Scientist: The target is a glutaredoxin family protein from Ornithinibacillus, and the starting binder is an antibody Fv.

Target: MGQIEEDSFMDLQITVYISDNCKYCQRVLDMLNESNVRYEVKNVTQEKNFMKELQGQGIFGTPATYIHRNDHFILGLQTEKLKKVLNIK
Starting VH and VL: VH: EVKLVESGGGLVQPGGSLRLACATSGFTFSDYTMSWVRQPPGKALEWLGFIQSKDFLYTTEYSASVKGRFTISRDNSQSSLYLQMNTLRAEDSATYYCARQPEYGDPYFEYWGQGTLVTVSA VL: DIVMTQSPSSLAVSAGEKVTMNCKSSQSLYNSKLGINFLAWYQQKPGQSPKLLIYWASTRHSGVPDRFTGSGSGTDFALTISSVQAEDLAVYYCKQGNVPFTFGGGTKLEIK

The predicted pose of the binder on its target:
């Protein structure tokens, strides 16, 4: 079962808003993958409704990581803040 | 070194049109959201609108005061920002500034040009 | 649109004095999802373009002297200059960072 590690790790809902030409988006995704954190991706360049979701929150750049449990966004490449919120080392 | 230089200001009659330019250098222009801000003589600053970076498909937002009359555009091959002003009114008389927002599009203006004066007079 | 009200409209102080000027917004500028107040301060010296001083209510922009301090949260914000110097002669504007962006009317600081 490919989900056993994720089920025993943390029950987090995370959405990462990315764009096609995003300098730091892959680095955020790599960090989440290395930490076995499940996430949903919303590409704002490919789906304009996702762009409007960010803009409605006052966010005009990517990456933007939304942590549903906390109702909180982390902007850009803030690795230490992401690790703290996700309770990872 | 980041530089922003506005040009194209001058005297114009009410109902007329004018196109302002902002020549930029010292950064990768397409990566940044750019704003226009104006200031009537002796009065406060007023934000007019912005055009977003490549990542946000260069989408625009405008203040209610200019929406429908002014158009913001960019030429990324020339690292230049433009403001097309149509149906000009006396209350549009101001110094017009271009400004650069930070890389992640945070809502503040790190760099400003020197401004260009527009006078709309009957 | 969010209305920004600055007070006083002008003030004059002697060099070395402490100055506090205020900025009030018609709605909270605290974005709870980001943990940030969307408030910035700009300085405009006579004949010059504006210059960023403070962003996120209290973070000094690079190169800004530490005598400039931003404070406040929600709807009430202040800019304090701990020991005013002659080169601080300017108009100070606050700006809120929700679209559409709006500025306050400015506070003109004069040095006696």
């Amino acid at each position: 079962m490919g989900q056993i590690e994720e089920d025993s790790f943390m029950d987090l809902q995370i959405t990462v808003y990315i764009s096609d030409n995003c300098k730091y988006c892959q680095r955020v995704l790599d960090m989440l993958n290395e930490s076995n954190v499940r996430y949903e991706v919303k590409n704002v360049t490919q789906e304009k409704n996702f762009m409007k979701e960010l803009q409605g929150q006052g966010i005009f750049g990517t990456p933007a990581t939304y942590i549903h449990r906390n109702d909180h966004f982390i902007l850009g490449l803030q690795t230490e803040k992401l690790k703290k919120v996700l309770n990872i080392k | 070194e980041v530089k922003l230089v506005e040009s194209g200001g001058g005297l114009v009659q009410p109902g007329g049109s004018l196109r302002l330019a902002c020549a930029t250098s010292g950064f990768t222009f397409s990566d940044y959201t750019m704003s226009w801000v104006r200031q009537p003589p002796g009065k406060a600053l007023e934000w007019l609108g912005f055009i977003q970076s490549k990542d946000f498909l260069y989408t625009t937002e405008y203040s209610a005061s200019v929406k429908g009359r002014f158009t913001i555009s960019r030429d990324n091959s020339q690292s230049s920002l433009y403001l097309q002003m149509n149906t000009l009114r006396a209350e549009d008389s101001a110094t017009y500034y271009c400004a650069r927002q930070p890389e992640y599009g945070d809502p503040y203006f790190e760099y400003w040009g020197q401004g260009t004066l527009v006078t709309v007079s009957a | 649109d969010i209305v920004m009200t600055q007070s006083p409209s002008s003030l004059a102080v002697s060099a070395g004095e402490k100055v506090t000027m205020n900025c009030k917004s018609s709605q909270s500028l605290y974005n709870s999802k980001l943990g940030i107040n969307f408030l910035a301060w700009y300085q405009q010296k006579p004949g010059q373009s504006p210059k960023l001083l403070i962003y996120w209510a209290s973070t000094r922009h690079s190169g800004v002297p530490d005598r400039f301090t931003g404070s406040g949260s929600g709807t009430d914000f202040a800019l304090t200059i701990s020991s005013v110097q002659a080169e601080d002669l300017a108009v100070y504007y606050c700006k809120q960072g929700n679209v559409p962006f709006t500025f306050g009317g400015g506070t003109k600081l004069e040095i006696k």

Colleague: Structures and outcomes here are all computed: each label rests on how a model scores the predicted interface, not on a laboratory assay. Residues are numbered sequentially along each chain.

Scientist: The first variant has three VH substitutions: glutamine 52 to phenylalanine in CDR-H2, and glutamate 103 to proline and tyrosine 104 to valine in CDR-H3. How does it fare?

Colleague: It is predicted to be harmful, so the parent sequence stays as it is. VH Glu103 forms a salt bridge with the target's Lys23, and Pro103 touches nothing steadily. VH Tyr104 packs on the target's Tyr24 and Gly76, whereas Val104 reaches only Leu75. Phe52 keeps the contact with Phe60 but loses a hydrogen bond to Gln55. The likely problem is lost charge and aromatic surface in CDR-H3, though the three changes can't be separated.

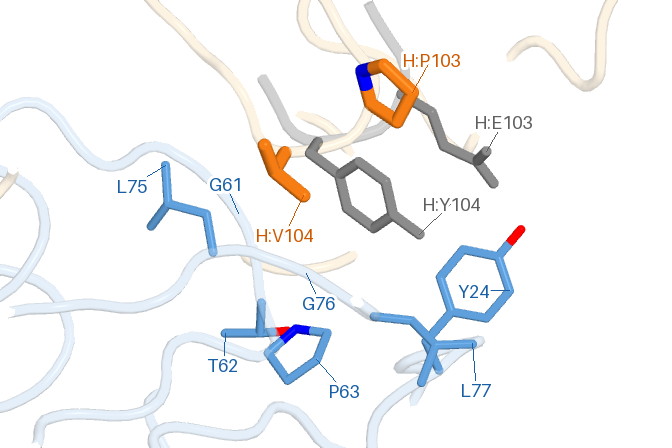
VH tyrosine 104 to valine and glutamate 103 to proline, with old side chains gray, new ones orange and target residues, including Tyr24, Leu75 and Gly76, blue. Dashes in these pictures mark polar contacts in a single prediction; some don't hold up in repeat predictions, and the text doesn't count them.

Scientist: Next, VH phenylalanine 50 to tyrosine in CDR-H2, VH glycine 105 to lysine in CDR-H3, and VL glycine 35 to asparagine in CDR-L1?

Colleague: Harmful, according to the prediction, and the parent sequence is kept. Yet the contacts hardly explain it. Tyr50 still packs on the target's Phe60, as Phe50 does, and Lys105 stays at the edge of that residue. Asn35 loses a marginal contact with His72, and VL Val99 comes away from Phe60.

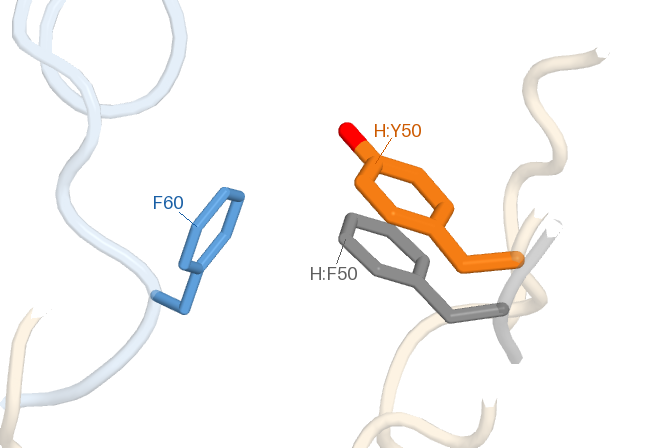
VH phenylalanine 50 to tyrosine, beside the target's Phe60.

Scientist: What about two VH threonines, phenylalanine 56 to threonine in CDR-H2 and tyrosine 104 to threonine in CDR-H3?

Colleague: This variant is predicted to be harmful, and the parent sequence stands. Phe56 packs on the target's Val44, Met51, Gln55, Phe60 and Gly61; Thr56 keeps only Met51 and Gly61. Thr104 loses Tyr24 and Gly76. Threonine is probably too small to fill the space of either ring.

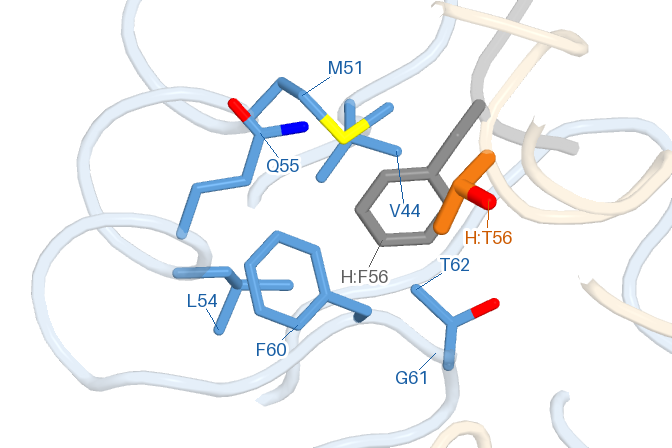
VH phenylalanine 56 to threonine, with target residues including Val44, Met51, Gln55 and Phe60.

Scientist: And three changes within CDR-H2 of VH: phenylalanine 56 to tyrosine, leucine 57 to isoleucine and threonine 59 to isoleucine?

Colleague: The prediction is again harmful, with nothing carried forward. Tyr56 gains a hydrogen bond to the backbone of the target's Gly61 but no longer packs on Val44 or Gln55. Ile57 keeps Leu57's contacts with Thr45 and Met51, and Ile59 adds packing on Met51. Perhaps the added hydroxyl sits poorly in a largely greasy pocket, but the three substitutions came together.

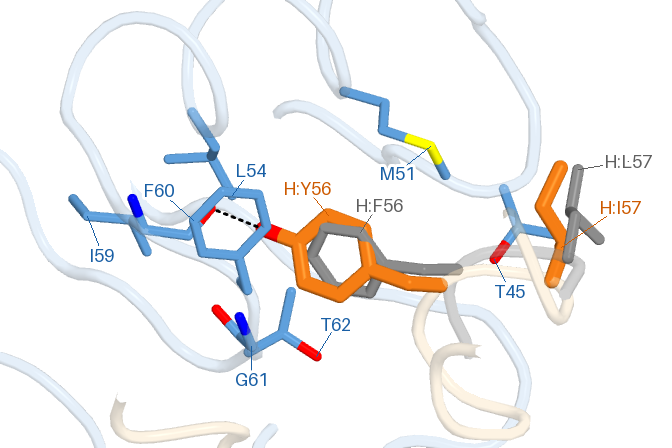
VH phenylalanine 56 to tyrosine and leucine 57 to isoleucine, near the target's Thr45, Met51, Phe60 and Gly61.

Scientist: Now VH aspartate 55 to isoleucine in CDR-H2, VH tyrosine 104 to tryptophan in CDR-H3, and VL phenylalanine 38 to proline in CDR-L1?

Colleague: Predicted to be harmful; the parent sequence is unchanged. Trp104 actually touches more of the target, adding Thr62 and Pro63 to Tyr24 and Gly76. Ile55 still packs on Ser19 but loses Asp55's hydrogen bonds to Ser19 and Thr45, and Pro38 gives up a marginal contact with Gly58. The contacts don't show which change costs most, only that extra ones at position 104 don't rescue the variant.

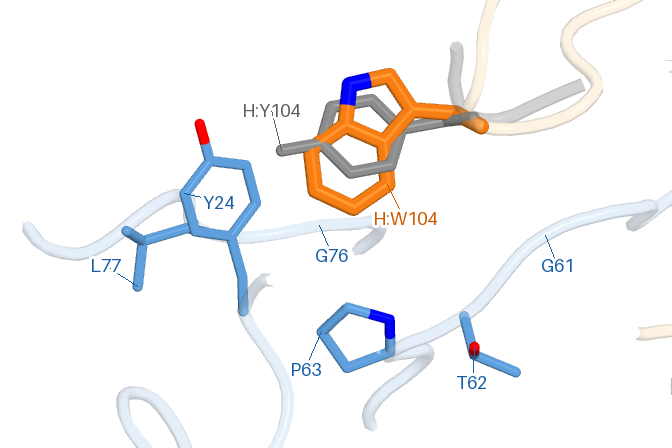
VH tyrosine 104 to tryptophan, with target residues including Tyr24, Thr62, Pro63 and Gly76.

Scientist: Suppose VH glycine 105 becomes tyrosine in CDR-H3, and VL phenylalanine 38 becomes tyrosine in CDR-L1?

Colleague: That pair is predicted to be strongly harmful, and it is dropped. Both parent residues only graze the target, Gly105 at Phe60 and Phe38 at Gly58. The variant's modelled placement is too uncertain for its contacts to be read. A bulky ring replacing glycine may crowd the interface, but that is a guess.

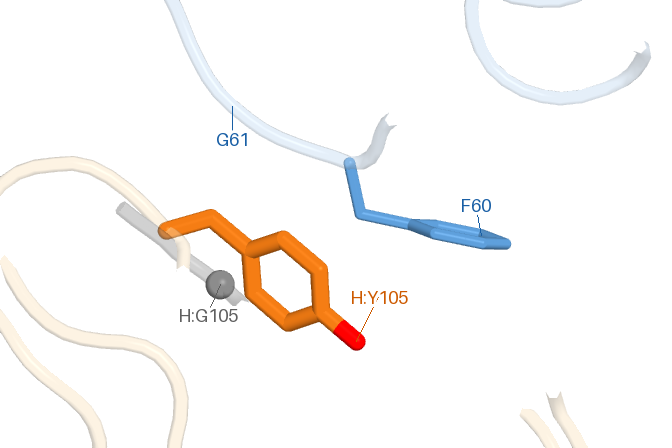
VH glycine 105 to tyrosine, near the target's Phe60 and Gly61.

Scientist: A single substitution next: VH glutamine 52 to asparagine, in CDR-H2?

Colleague: Helpful, by the prediction, and Asn52 enters the parent sequence. The credit is its own, since nothing else changed. The shorter side chain gives up the hydrogen bond to the target's Gln55 and still packs on Phe60. Nearby, VH Asp55 gains a hydrogen bond to the backbone of Thr62. That same gain appears in the first variant, which is harmful, so it can't be the whole explanation.

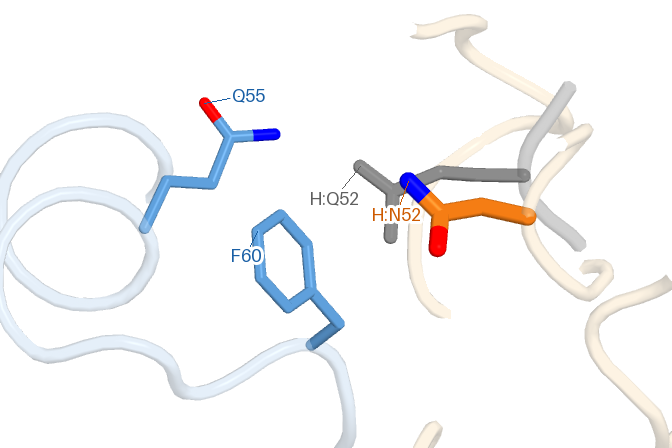
VH glutamine 52 to asparagine, with the target's Gln55 and Phe60.

Scientist: On that new parent, VH aspartate 55 to arginine in CDR-H2 with VL leucine 34 to phenylalanine in CDR-L1?

Colleague: The pair is predicted to be strongly harmful, so the parent sequence holds. Asp55 hydrogen-bonds to the target's Ser19 and Thr62, and VL Leu34 packs on Ile59, Phe73 and Leu75. No reliable placement emerges for the variant, so its new contacts are unknown. Reversing the charge at position 55 is a plausible cause, but Phe34 could share the blame.

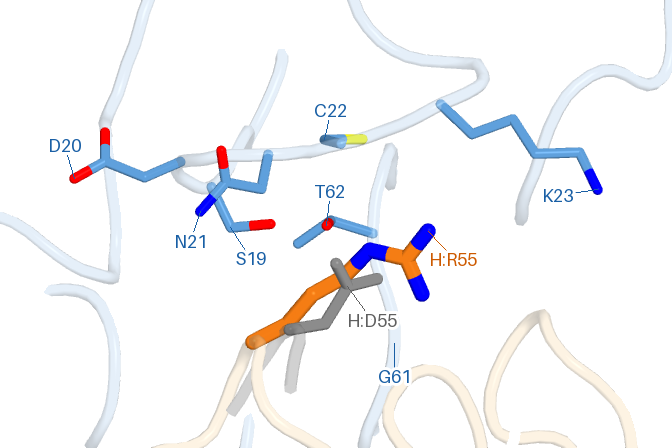
VH aspartate 55 to arginine, with target residues including Ser19, Lys23 and Thr62.

Scientist: And VH phenylalanine 50 to tyrosine with aspartate 55 to glycine, both in CDR-H2?

Colleague: Strongly harmful is the prediction, and neither is kept. Tyr50 again packs on the target's Phe60. Gly55 has no side chain to reach Ser19 or Thr62, leaving only a hydrogen bond from its backbone to Thr45. VH Asp31 also loses a salt bridge with Lys23. The missing side chain at 55 probably matters, though Tyr50 also appears in an earlier harmful variant.

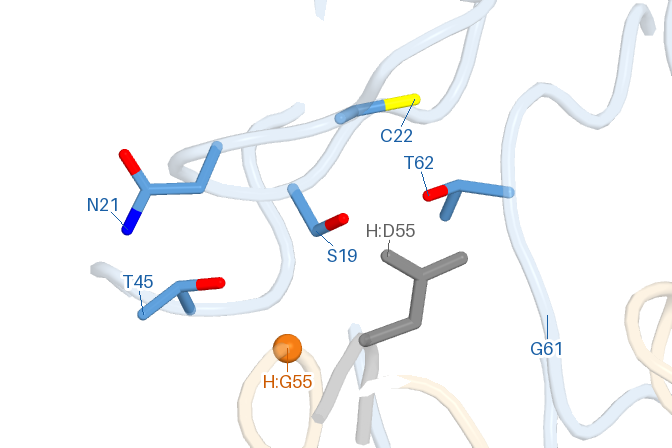
VH aspartate 55 to glycine, with target residues including Ser19, Thr45 and Thr62.

Scientist: What do VH lysine 54 to alanine, in CDR-H2, and VH glycine 105 to lysine, in CDR-H3, do together?

Colleague: They are predicted to be harmless: the variant scores about level with the parent sequence, which is retained. Ala54 still packs on the target's Asn21, as Lys54 does, and Lys105 stays at the margin of Phe60 and Gly61. The long charged chain at 54 seems dispensable.

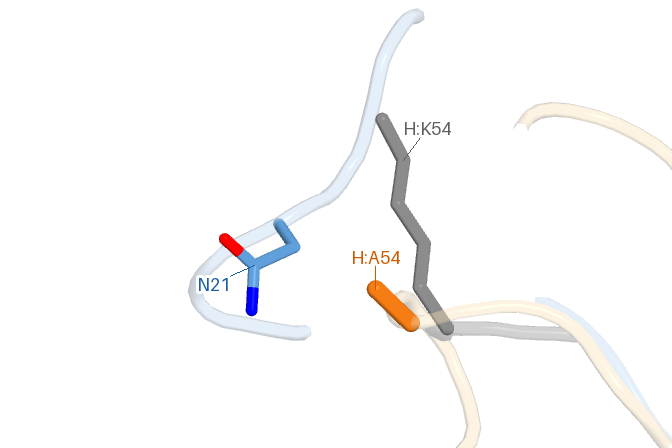
VH lysine 54 to alanine, beside the target's Asn21.

Scientist: Then VH phenylalanine 56 to tyrosine again, now with leucine 57 to threonine, both in CDR-H2?

Colleague: The variant is predicted to be strongly harmful, leaving the parent sequence in place. Tyr56 hydrogen-bonds to the backbone of the target's Ile59 and Gly61 and keeps much of its packing. Thr57 holds Thr45 but loses Met51, probably because it is smaller and more polar than leucine. The hydrogen bonds evidently don't compensate.

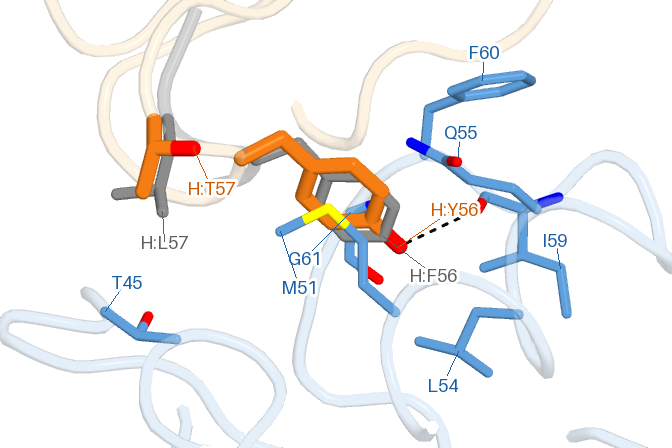
VH phenylalanine 56 to tyrosine and leucine 57 to threonine, with target residues including Thr45, Met51, Ile59 and Gly61.

Scientist: In CDR-H3 of VH, tyrosine 104 to phenylalanine and aspartate 106 to glutamate?

Colleague: Together they are predicted to be helpful, and both join the parent sequence. Phe104 still packs on the target's Tyr24 and Gly76, and swaps Thr62 for Leu75. Glu106, one carbon longer than aspartate, now packs on Leu75 too. Losing the hydroxyl probably suits position 104 to these greasy neighbours, but the pair shares the credit.

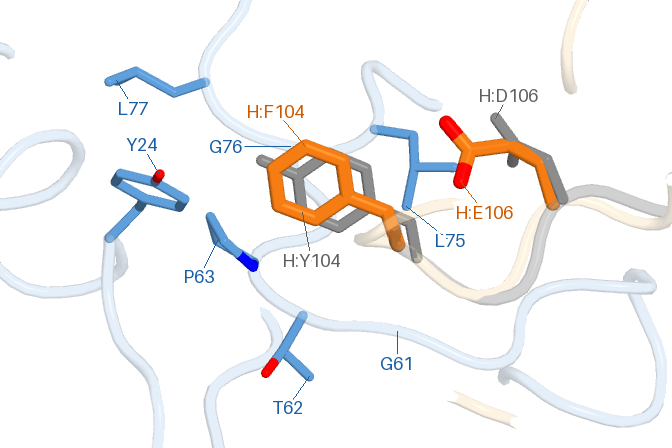
VH tyrosine 104 to phenylalanine and aspartate 106 to glutamate, with target residues including Tyr24, Leu75 and Gly76.

Scientist: VH phenylalanine 56 to glutamine in CDR-H2, plus VL lysine 33 to glutamate and glycine 35 to arginine in CDR-L1?

Colleague: Strongly harmful, the prediction says, and none is carried forward. VL Lys33 forms a salt bridge with the target's Asp71, so Glu33 would set negative against negative. Gln56 also replaces the ring that packs on Met51, Phe60 and their neighbours. The variant has no dependable placement, so these are inferences from the parent's contacts.

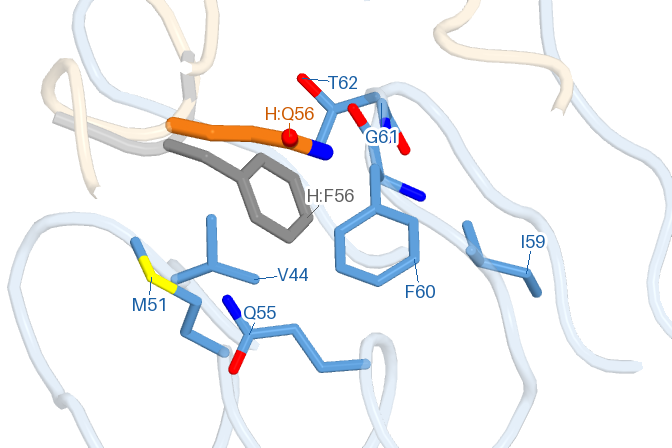
VH phenylalanine 56 to glutamine, laid onto the earlier design's pose, with target residues including Met51, Gln55 and Phe60.

Scientist: VH glutamate 103 to glutamine in CDR-H3, with VL glycine 35 to leucine in CDR-L1?

Colleague: This pair is predicted to be helpful, and both become part of the parent sequence. Gln103 gives up the salt bridge with the target's Lys23 but still packs on Tyr24. VL Leu35 now packs on His72, which Gly35 only grazes. The new side chain's added surface may be what helps, though the two changes aren't separated.

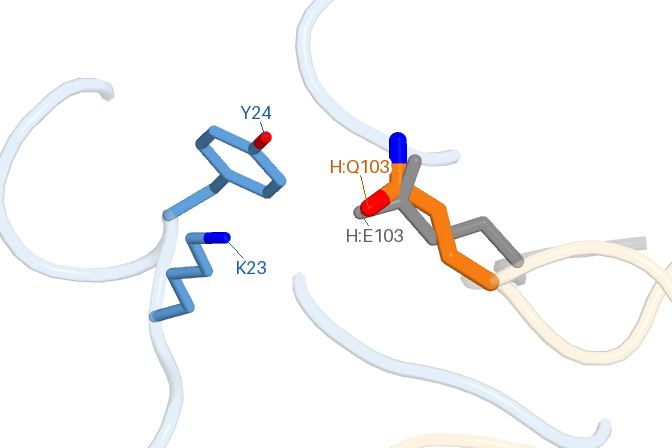
VH glutamate 103 to glutamine, with the target's Lys23 and Tyr24.

Scientist: Next, VH phenylalanine 29 to leucine in CDR-H1, VH aspartate 55 to tyrosine in CDR-H2, and VL isoleucine 36 to valine in CDR-L1?

Colleague: Predicted to be helpful, so all three are carried forward. Positions 29 of VH and 36 of VL don't touch the target steadily before or after. Tyr55 trades Asp55's side-chain hydrogen bonds to Ser19 and Thr62 for packing on Ser19 and Cys22, plus a hydrogen bond from its backbone to Ser19. The broad aromatic ring probably covers this loop better, but the other two may contribute indirectly.

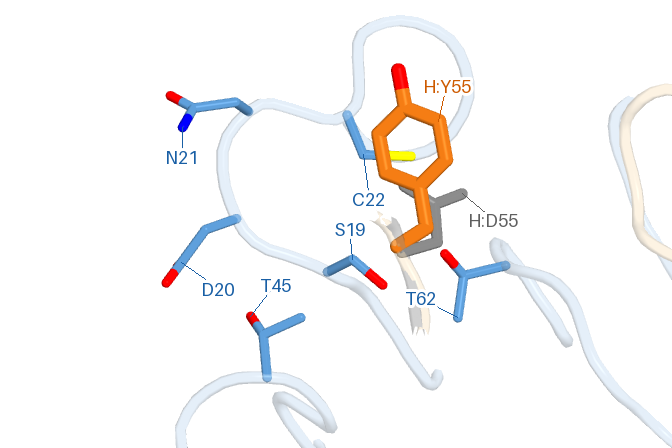
VH aspartate 55 to tyrosine, with target residues including Ser19, Cys22 and Thr62.

Scientist: And VH phenylalanine 104 to serine in CDR-H3, with VL asparagine 31 to serine in CDR-L1?

Colleague: That variant is predicted to be strongly harmful, and the parent sequence survives intact. Phe104 packs on the target's Tyr24, Pro63, Leu75 and Gly76; Ser104 has only a hydrogen bond to the backbone of Thr62. VL Ser31 loses Asn31's hydrogen bond to the backbone of Gln57. Serine is probably too small and polar to replace the ring, with the VL loss possibly adding to the cost.

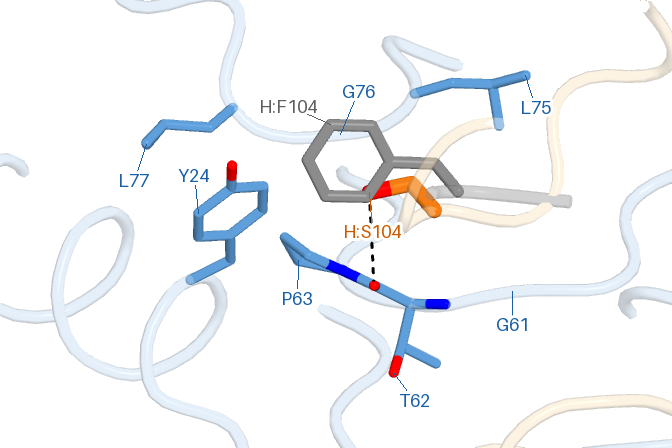
VH phenylalanine 104 to serine, with target residues including Tyr24, Pro63, Leu75 and Gly76.

Scientist: Which sequence does that leave as the overall best?

Colleague: The parent sequence of that last variant, predicted to be strongly improved over the start. It carries Leu29, Asn52, Tyr55, Gln103, Phe104 and Glu106 in VH, and Leu35 and Val36 in VL.

Final VH and VL: VH: EVKLVESGGGLVQPGGSLRLACATSGFTLSDYTMSWVRQPPGKALEWLGFINSKYFLYTTEYSASVKGRFTISRDNSQSSLYLQMNTLRAEDSATYYCARQPQFGEPYFEYWGQGTLVTVSA VL: DIVMTQSPSSLAVSAGEKVTMNCKSSQSLYNSKLLVNFLAWYQQKPGQSPKLLIYWASTRHSGVPDRFTGSGSGTDFALTISSVQAEDLAVYYCKQGNVPFTFGGGTKLEIK

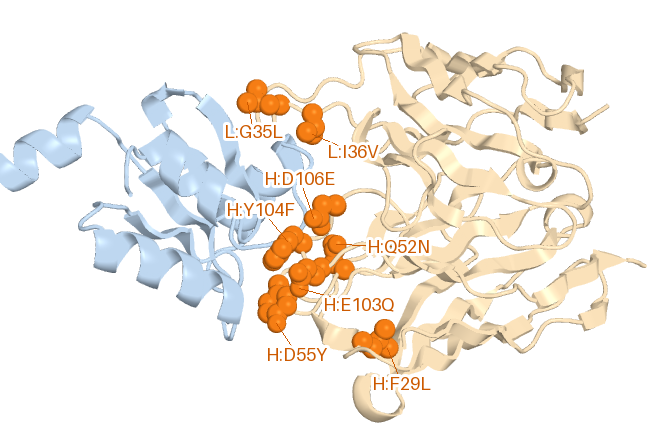
The whole final complex, with the target pale blue, the binder pale orange and side chains that differ from the start as orange spheres.

Scientist: So what does this target want from a binder?

Colleague: The predictions favor a greasy, aromatic centre in VH. Position 56 should stay phenylalanine, spread over Met51, Phe60 and Gly61: threonine, tyrosine and glutamine all sit in harmful variants, always with other changes. Position 104 favors phenylalanine against Tyr24 and Leu75; valine, threonine and serine look too small, and tryptophan fares badly despite its wider contacts. Leucine is the safe choice at 57, against Thr45 and Met51.

At 52, asparagine is the one choice tested alone, and it is favored over glutamine. At 55, tyrosine looks best beside Ser19 and Cys22, while glycine, arginine and isoleucine are better avoided. At 103, glutamine can replace glutamate, so the Lys23 salt bridge seems expendable.

In VL, keep a positive charge at 33 for Asp71, asparagine at 31 for the backbone of Gln57, and leucine at 34 against Ile59 and Phe73. Leucine at 35 adds contact with His72. Avoid tyrosine at VH 105. Most of these substitutions were tested in company, so treat them as leanings rather than rules.